A minibinder for DNA polymerase III subunit chi

Our starting design is a 65-residue minibinder that lays its first and third helices against DNA polymerase III subunit chi from Burkholderiales.

Target sequence: MSGEADGRVPTPGATAVAGRDPRAGAPGTGREIEFHLGVADKFDYACRLLRKIHARQLRCVVIGDARALTRLDAQLWSFDPQSFLPHMRLRAGQAIDPVLVRTPLWLADEAAVAGPADVLLNLGPQPADPQTLAQWARVVELVGDDEADLQAARQRWRLYRQAGHAPRDMRRDAGAGTGQGAPATPSADA

Starting binder: SEYLEIYLAMIKELLKEAEELAPEAAEYLRKARKEAEEARGDEKLALRIAFDSYKKVLKKVDEAR

Computed backbone of the complex, before any changes:
Amino acid sequence: MSGEADGRVPTPGATAVAGRDPRAGAPGTGREIEFHLGVADKFDYACRLLRKIHARQLRCVVIGDARALTRLDAQLWSFDPQSFLPHMRLRAGQAIDPVLVRTPLWLADEAAVAGPADVLLNLGPQPADPQTLAQWARVVELVGDDEADLQAARQRWRLYRQAGHAPRDMRRDAGAGTGQGAPATPSADA
Amino acid sequence: SEYLEIYLAMIKELLKEAEELAPEAAEYLRKARKEAEEARGDEKLALRIAFDSYKKVLKKVDEAR
Repeated sequence: MSGEADGRVPTPGATAVAGRDPRAGAPGTGREIEFHLGVADKFDYACRLLRKIHARQLRCVVIGDARALTRLDAQLWSFDPQSFLPHMRLRAGQAIDPVLVRTPLWLADEAAVAGPADVLLNLGPQPADPQTLAQWARVVELVGDDEADLQAARQRWRLYRQAGHAPRDMRRDAGAGTGQGAPATPSADA
Repeated sequence: SEYLEIYLAMIKELLKEAEELAPEAAEYLRKARKEAEEARGDEKLALRIAFDSYKKVLKKVDEAR
């Protein structure tokens, strides 16, 4: 139990992440959660989003199942070689070189083991821990266009609402169906 | 540069697997690490060497798994 407790859990009254309340789950302290639905290629979408987050000098933690993280890791190395996107896959329980803690883009089994970051990006199908969501400046949930991913997303949406958060359908909020707006831009309004 | 130090640390971690799974790629990566270190005064060149060599060797290690 002790190995994870002092790495990433904010201490009471000493939050390392700016602008967030570690007492997530209280009424009226819920946060918006962006759901990007109907994404035909989540991995290309994630690569483009991570590039824009990195260009704004923001830090991002990506969570997902092991197979999805392995695929995203590989694709990040090849999709835009001129960008030098520093990213690291963190496996659960892995001790890492202190230098690597400062990596701006993390792919992790659990968000708790990454250092301070601005954006949480969830590839699904499992939810992020609803009690930790208030600590992020931005939370993005990607949802593919296949039925299994849509069903998993409905479960995540319901869970987050039950925890007091405000899921938003970003495809509809960005004028879905007109084609004038690019897909809800990952430029991270932060 | 912070990014160069991150890439050099990533190379060190990848070498642990490459030495077992893809020895020829590990030798290439060791040489590339030395070249990136020697190019430290030219940050863009050092980053290019570290990035390209890491990417290439990661692919070989993944194929060997």

On binder helix 1, Glu2 pairs with target Arg102, Tyr3 hydrogen-bonds to target His54, and Ile6, Tyr7, Ala9 and Met10 cover a largely nonpolar surface. Helix 3 meets target Trp77 and the loop carrying Pro81 and Phe84. All structures and binding outcomes here come from computation, and none has been measured. Substitutions are always in the binder, and each mutant is built on the best design so far, the current lead.

Q: How would Ile6 to Leu, Met10 to Phe and Phe51 to Leu change engagement with the target?

A: They weaken predicted engagement. The original residues touch target Thr103, Met88, Trp77, Pro81 and Phe84. The mutant cannot be placed reliably, so we cannot say which change hurts.

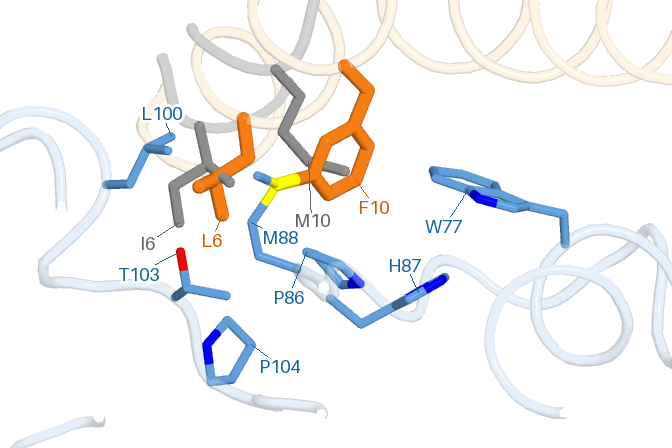
Ile6 to Leu and Met10 to Phe near target Trp77, Met88 and Thr103, with old side chains gray, new ones orange and target residues blue. Dashes in these pictures mark polar contacts in a single prediction; the text goes by what most predictions agree on, which may be fewer bonds.

Q: Can I order Arg48 to Lys without worrying about losing binding?

A: Yes, binding is predicted to hold steady. Lysine keeps the contact with target Phe84 but drops a hydrogen bond to the Pro81 backbone, suggesting that bond is dispensable. The starting design remains the current lead.

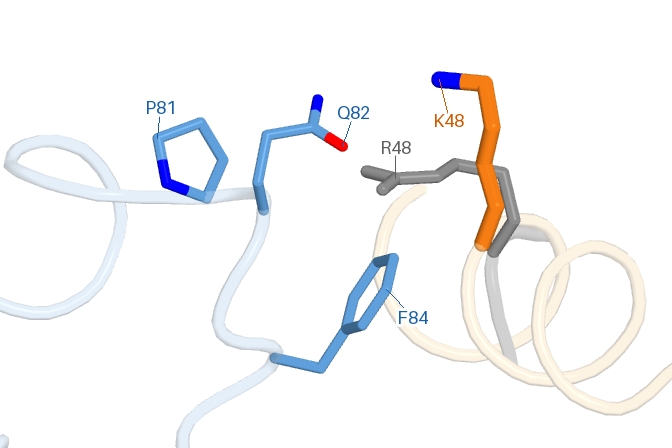
Arg48 to Lys beside target Pro81, Gln82 and Phe84.

Q: Is the binder worse after Arg48 to Leu, Phe51 to Leu and Lys55 to Met?

A: Yes, it is predicted to bind worse. The new side chains cannot make the old hydrogen bonds to the target backbone at Pro81 and Trp77, and a ring between target Trp77 and Phe84 is gone. Without a dependable bound structure, the cause stays open.

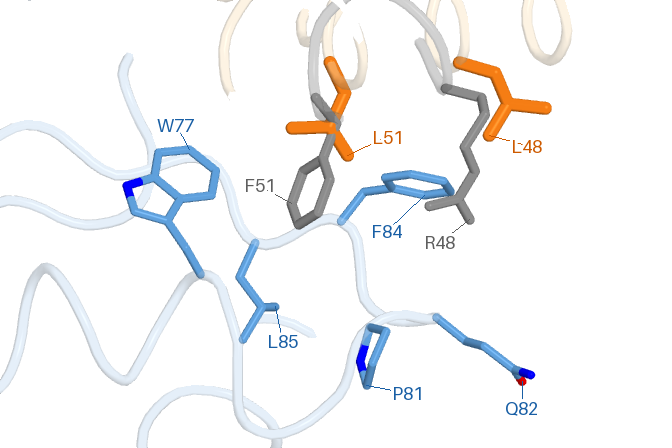
Phe51 to Leu and Arg48 to Leu near target Trp77, Pro81 and Phe84.

Q: What would Tyr3 to Asp do to engagement?

A: It greatly strengthens predicted engagement, and this mutant becomes the current lead. Aspartate keeps the hydrogen bond to target His54 and the contact with Pro86, giving up the ring's packing against His54 and Pro104. Nearby, binder Tyr7 gains contact with target Phe84, and binder Met10 trades target Trp77 for Leu100. A short carboxylate may suit the histidine while letting helix 1 settle.

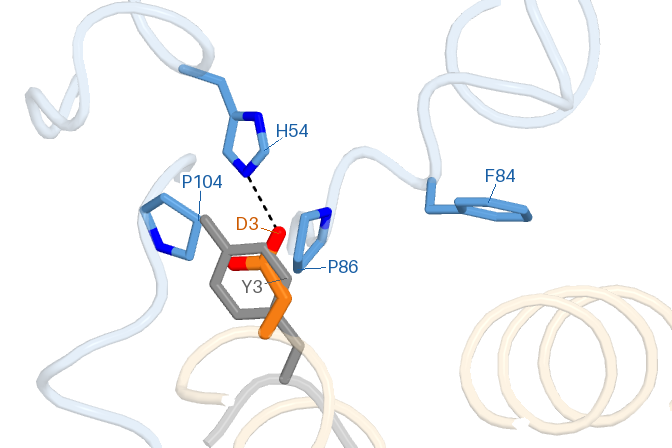
Tyr3 to Asp near target His54, Pro86 and Pro104.

Q: Can I order Glu5 to Asp with Ile6 to Lys and expect to keep binding?

A: No, predicted binding drops sharply, and no trustworthy placement emerges. Glu5 only grazes target Val99, whereas Ile6 rests against target Thr103. Putting a charge into that packed position is the likelier culprit.

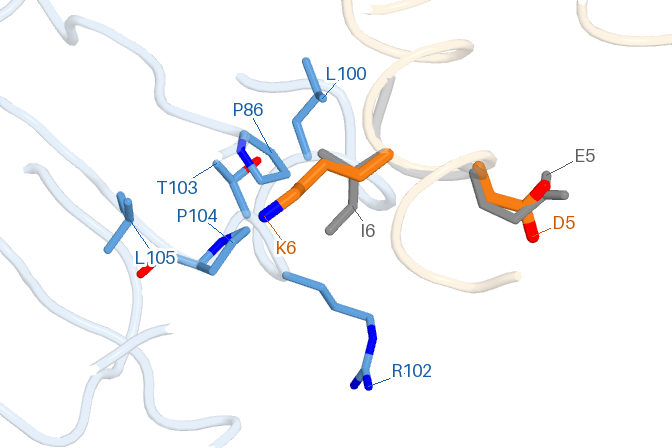
Ile6 to Lys and Glu5 to Asp, overlaid on the earlier pose, near target Arg102, Thr103 and Pro104.

Q: Do Asp3 to Glu, Lys12 to Arg and Lys44 to Phe make a worse binder than the current lead?

A: Yes, modelled binding is far worse. Glu3 still bonds to target His54, and Phe44 lies against target Phe84. However, position 12 loses its salt bridge to target Asp97, and binder Tyr7 loses a hydrogen bond to the Phe84 backbone. The added packing apparently cannot compensate.

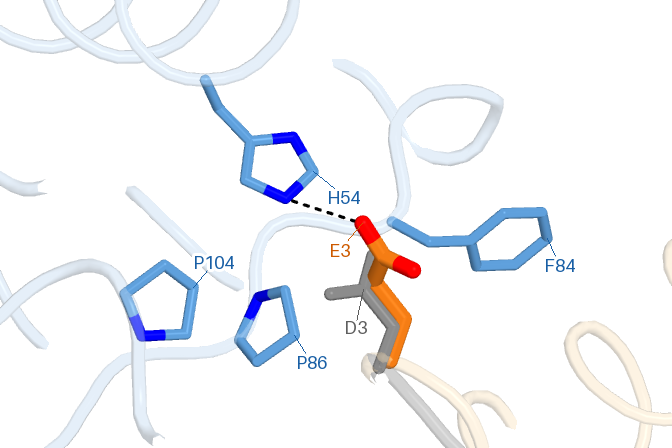
Asp3 to Glu beside target His54 and Pro86.

Q: How would Glu2 to Gln, Met10 to Leu and Arg48 to Lys affect engagement?

A: They greatly weaken predicted engagement. Position 2 loses its salt bridge to target Arg102, position 10 its contact with target Met88, and position 48 a hydrogen bond to target Gln82. Lys48 alone is tolerated in the starting design, which points tentatively to the other two.

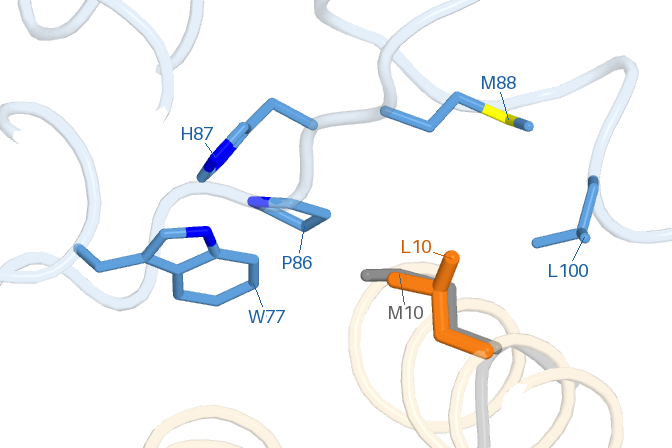
Met10 to Leu near target Trp77, Met88 and Leu100.

Q: Can I order Glu2 to Asp, Lys44 to Arg and Phe51 to Arg without sacrificing binding?

A: Yes, binding is expected to improve, and all three enter the current lead. Asp2 keeps the salt bridge to target Arg102. Where lysine only brushed target Phe84, Arg44 rests against it and hydrogen-bonds to Gln82. Arg51 still touches target Trp77 and Phe84, and adds hydrogen bonds to the backbone of Pro81 and Ser83. Arginine plausibly suits this loop because it can lie against rings while donating bonds to carbonyls.

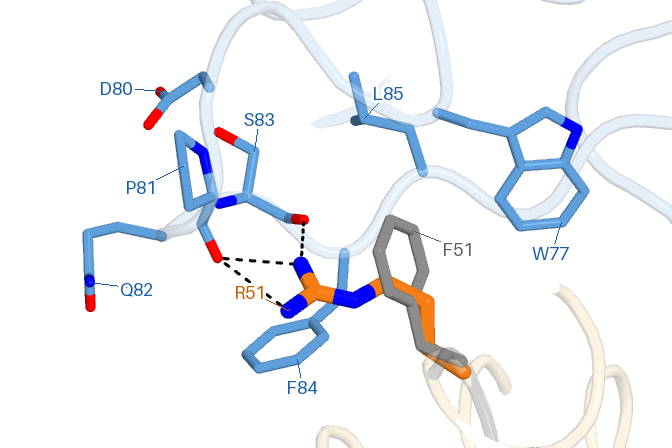
Phe51 to Arg among target Trp77, Pro81, Ser83 and Phe84.

Q: Is the binder worse after Asp3 to Glu, Glu13 to Pro and Arg44 to Ser?

A: Yes, it is predicted to bind far worse. It sits differently, and none of the new residues keeps a stable contact, so the bonds to target His54 and Gln82 disappear. Proline may also distort helix 1.

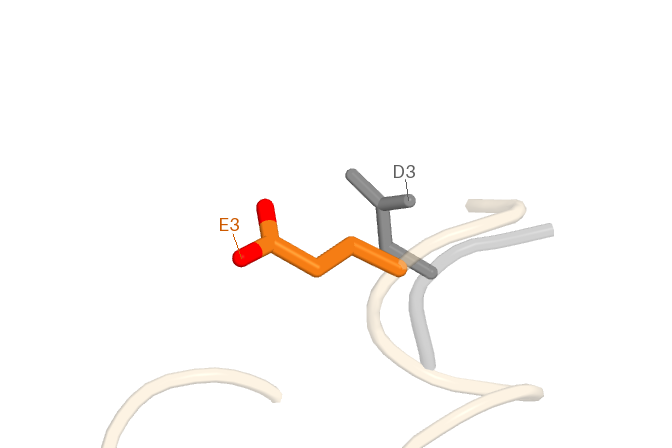
Asp3 to Glu, with the old binder overlaid on the mutant's pose and no target residue near enough to draw.

Q: How would Arg48 to Leu and Arg51 to Met change engagement?

A: They weaken modelled engagement severely. Both still touch target Phe84, and Met51 reaches target Trp77, but the backbone hydrogen bonds to Pro81 and Ser83 vanish. Nonpolar contact alone seems a poor replacement.

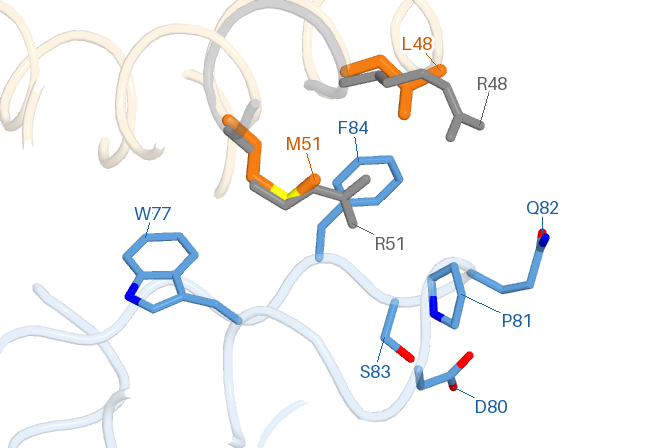
Arg51 to Met and Arg48 to Leu near target Trp77, Pro81, Ser83 and Phe84.

Q: Can I order Tyr7 to Arg and Leu47 to Ala without risking binding?

A: No, predicted binding falls steeply. Arg7 loses tyrosine's contact with target Trp77 and bonds to the backbone of Phe84 instead of Leu85. Ala47 scarcely reaches target Phe84, and binder Arg44 and Arg51 each lose hydrogen bonding, so the whole grip on the loop may loosen.

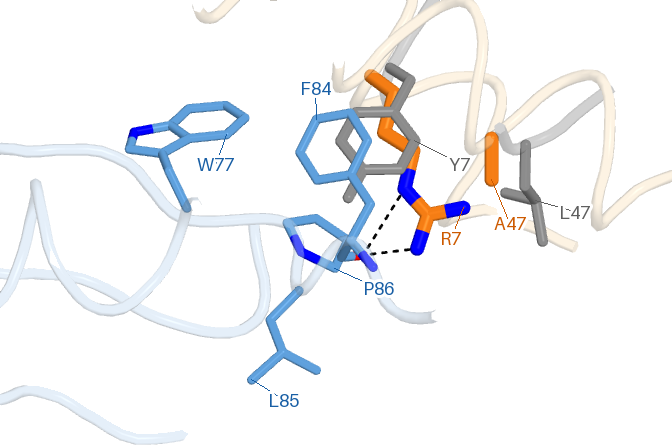
Tyr7 to Arg and Leu47 to Ala near target Trp77, Phe84 and Leu85.

Q: Do Tyr7 to Leu, Arg44 to Gln and Arg51 to Gln leave us with a worse binder?

A: Yes, computed binding is much worse. Leu7 retains only target Phe84, losing Trp77, Pro86 and the Leu85 backbone bond. Gln44 makes no lasting contact, and Gln51 keeps the bond to target Ser83 but not Pro81. These shorter side chains probably lack the reach.

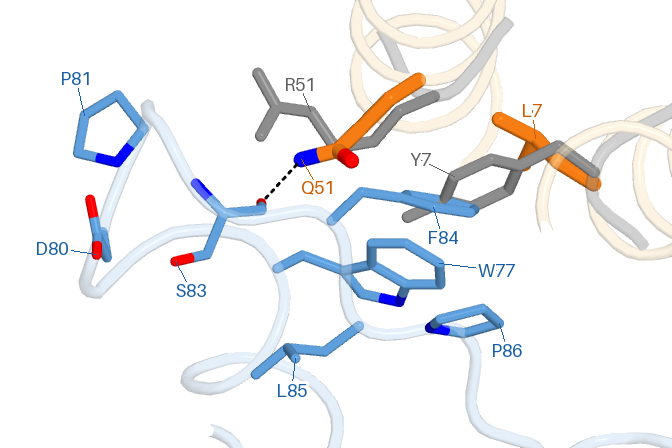
Arg51 to Gln and Tyr7 to Leu near target Trp77, Ser83, Phe84 and Leu85.

Q: What would Asp2 to Ser and Asp3 to Glu do to engagement?

A: They weaken predicted engagement. Ser2 gives up the salt bridge to target Arg102, while Glu3 keeps the bond to target His54. The lost charge pair could be responsible, as could the longer acid.

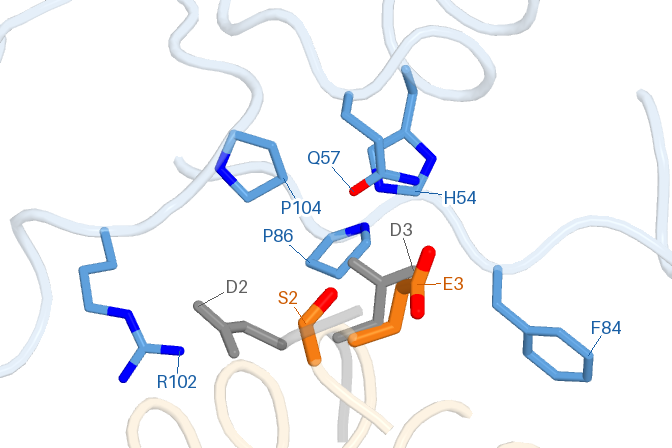
Asp3 to Glu and Asp2 to Ser near target His54, Pro86 and Arg102.

Q: Can I order Asp2 to Pro, Tyr7 to Arg and Arg51 to Asn and still count on binding?

A: No, a large drop is predicted. The replaced residues hold target Arg102, Trp77 and the loop backbone, so several anchors change together. No convincing bound arrangement is found to tell their effects apart.

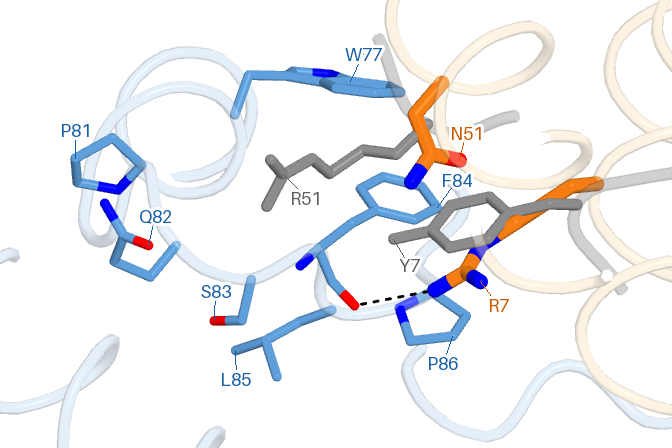
Arg51 to Asn and Tyr7 to Arg near target Trp77, Pro81 and Phe84.

Q: Is the binder worse after Glu5 to Arg and Glu13 to Leu?

A: No, it is predicted to bind better, and both join the current lead. Glu13 puts a negative charge beside target Asp97, whereas leucine nestles against Asp97, Val99 and Leu100. Trading repulsion for packing probably explains the gain, since Arg5, replacing a residue with no stable contact, lands near the like charge of target Arg102.

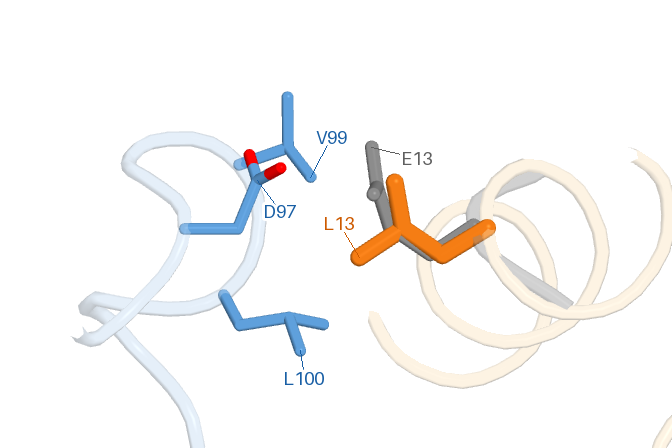
Glu13 to Leu beside target Asp97, Val99 and Leu100.

Q: How would Asp3 to Glu, Tyr7 to Leu and Tyr54 to Phe alter engagement?

A: They greatly weaken predicted engagement, leaving the binder's position uncertain. Both tyrosines touch target Trp77 in the current lead, and leucine cannot supply Tyr7's bond to target Leu85. That loss is a reasonable suspect, though it is not isolated.

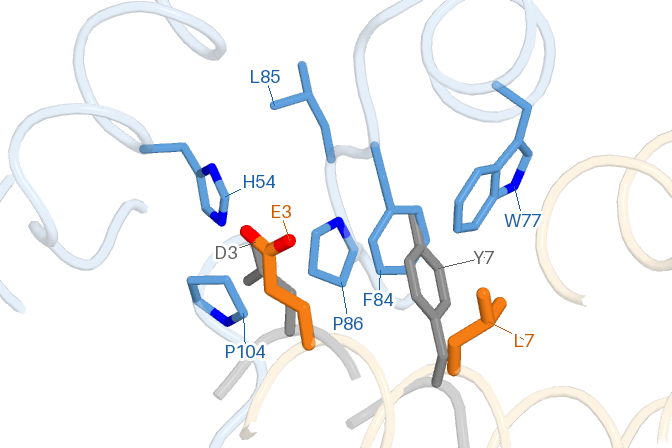
Tyr7 to Leu and Asp3 to Glu near target His54, Trp77 and Leu85.

Q: Can I order Asp2 to Glu and Leu13 to Ile without worrying about binding?

A: Yes, binding is expected to stay about level, and the current lead is unchanged. Ile13 covers target Asp97, Val99 and Leu100 as leucine does. Glu2 forms a salt bridge with target Arg102, which Asp2 now only skims, yet no net gain follows.

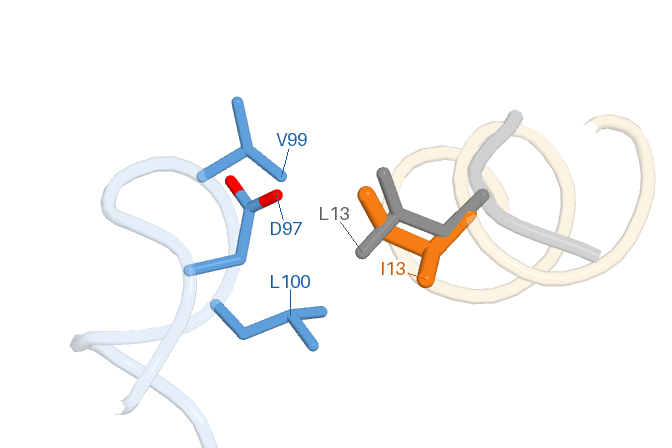
Leu13 to Ile beside target Asp97, Val99 and Leu100.

Q: Is the binder worse than the current lead after Arg51 to Ile?

A: Yes, predicted binding is far worse, and the mutant cannot be positioned with confidence. This single substitution isolates Arg51. Short, branched isoleucine cannot bond to the target backbone at Pro81 and Ser83, and may fit poorly between Trp77 and Phe84.

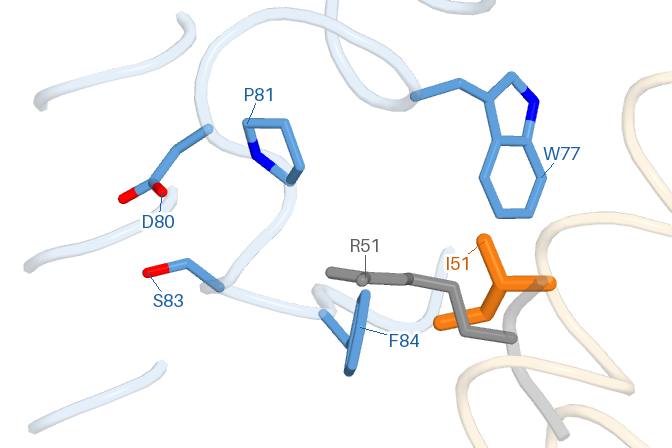
Arg51 to Ile near target Trp77, Pro81, Ser83 and Phe84.

The best design overall carries Glu2 to Asp, Tyr3 to Asp, Glu5 to Arg, Glu13 to Leu, Lys44 to Arg and Phe51 to Arg. Its interface is modelled with confidence, and it is predicted to bind far better than the start.

Final binder: SDDLRIYLAMIKLLLKEAEELAPEAAEYLRKARKEAEEARGDERLALRIARDSYKKVLKKVDEAR

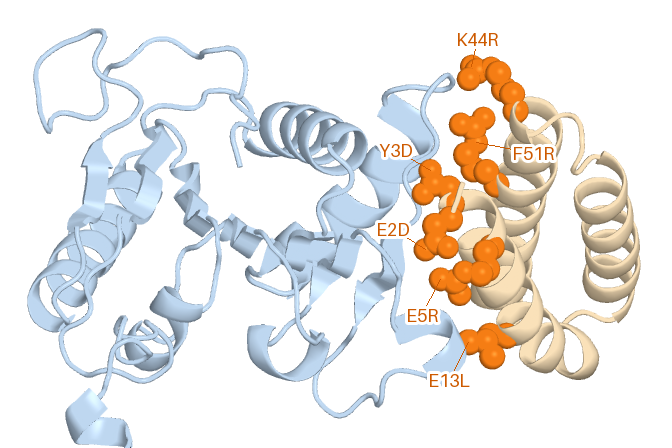
The final complex, with the target pale blue, the binder pale orange and side chains that differ from the start as orange spheres.

Against this target, the predictions favor side chains that combine packing around Trp77 and Phe84 with hydrogen bonds to the adjoining loop. Binder Arg51 is the clearest case. Tyr7 and Arg44 appear to work similarly, though their evidence comes from combined substitutions. Binder Leu47, Arg48, Tyr54 and Lys55 complete the cover over those two rings.

Along helix 1, the predictions favor aspartate at position 3 facing target His54, nonpolar Ile6 and Met10, and leucine or isoleucine at 13 beside target Val99 and Leu100. Either acid serves at position 2, near target Arg102. They argue against a purely nonpolar residue at 51 and, less directly, against replacing Tyr7, lengthening Asp3, placing a charge at 6, or putting an acid or proline at 13.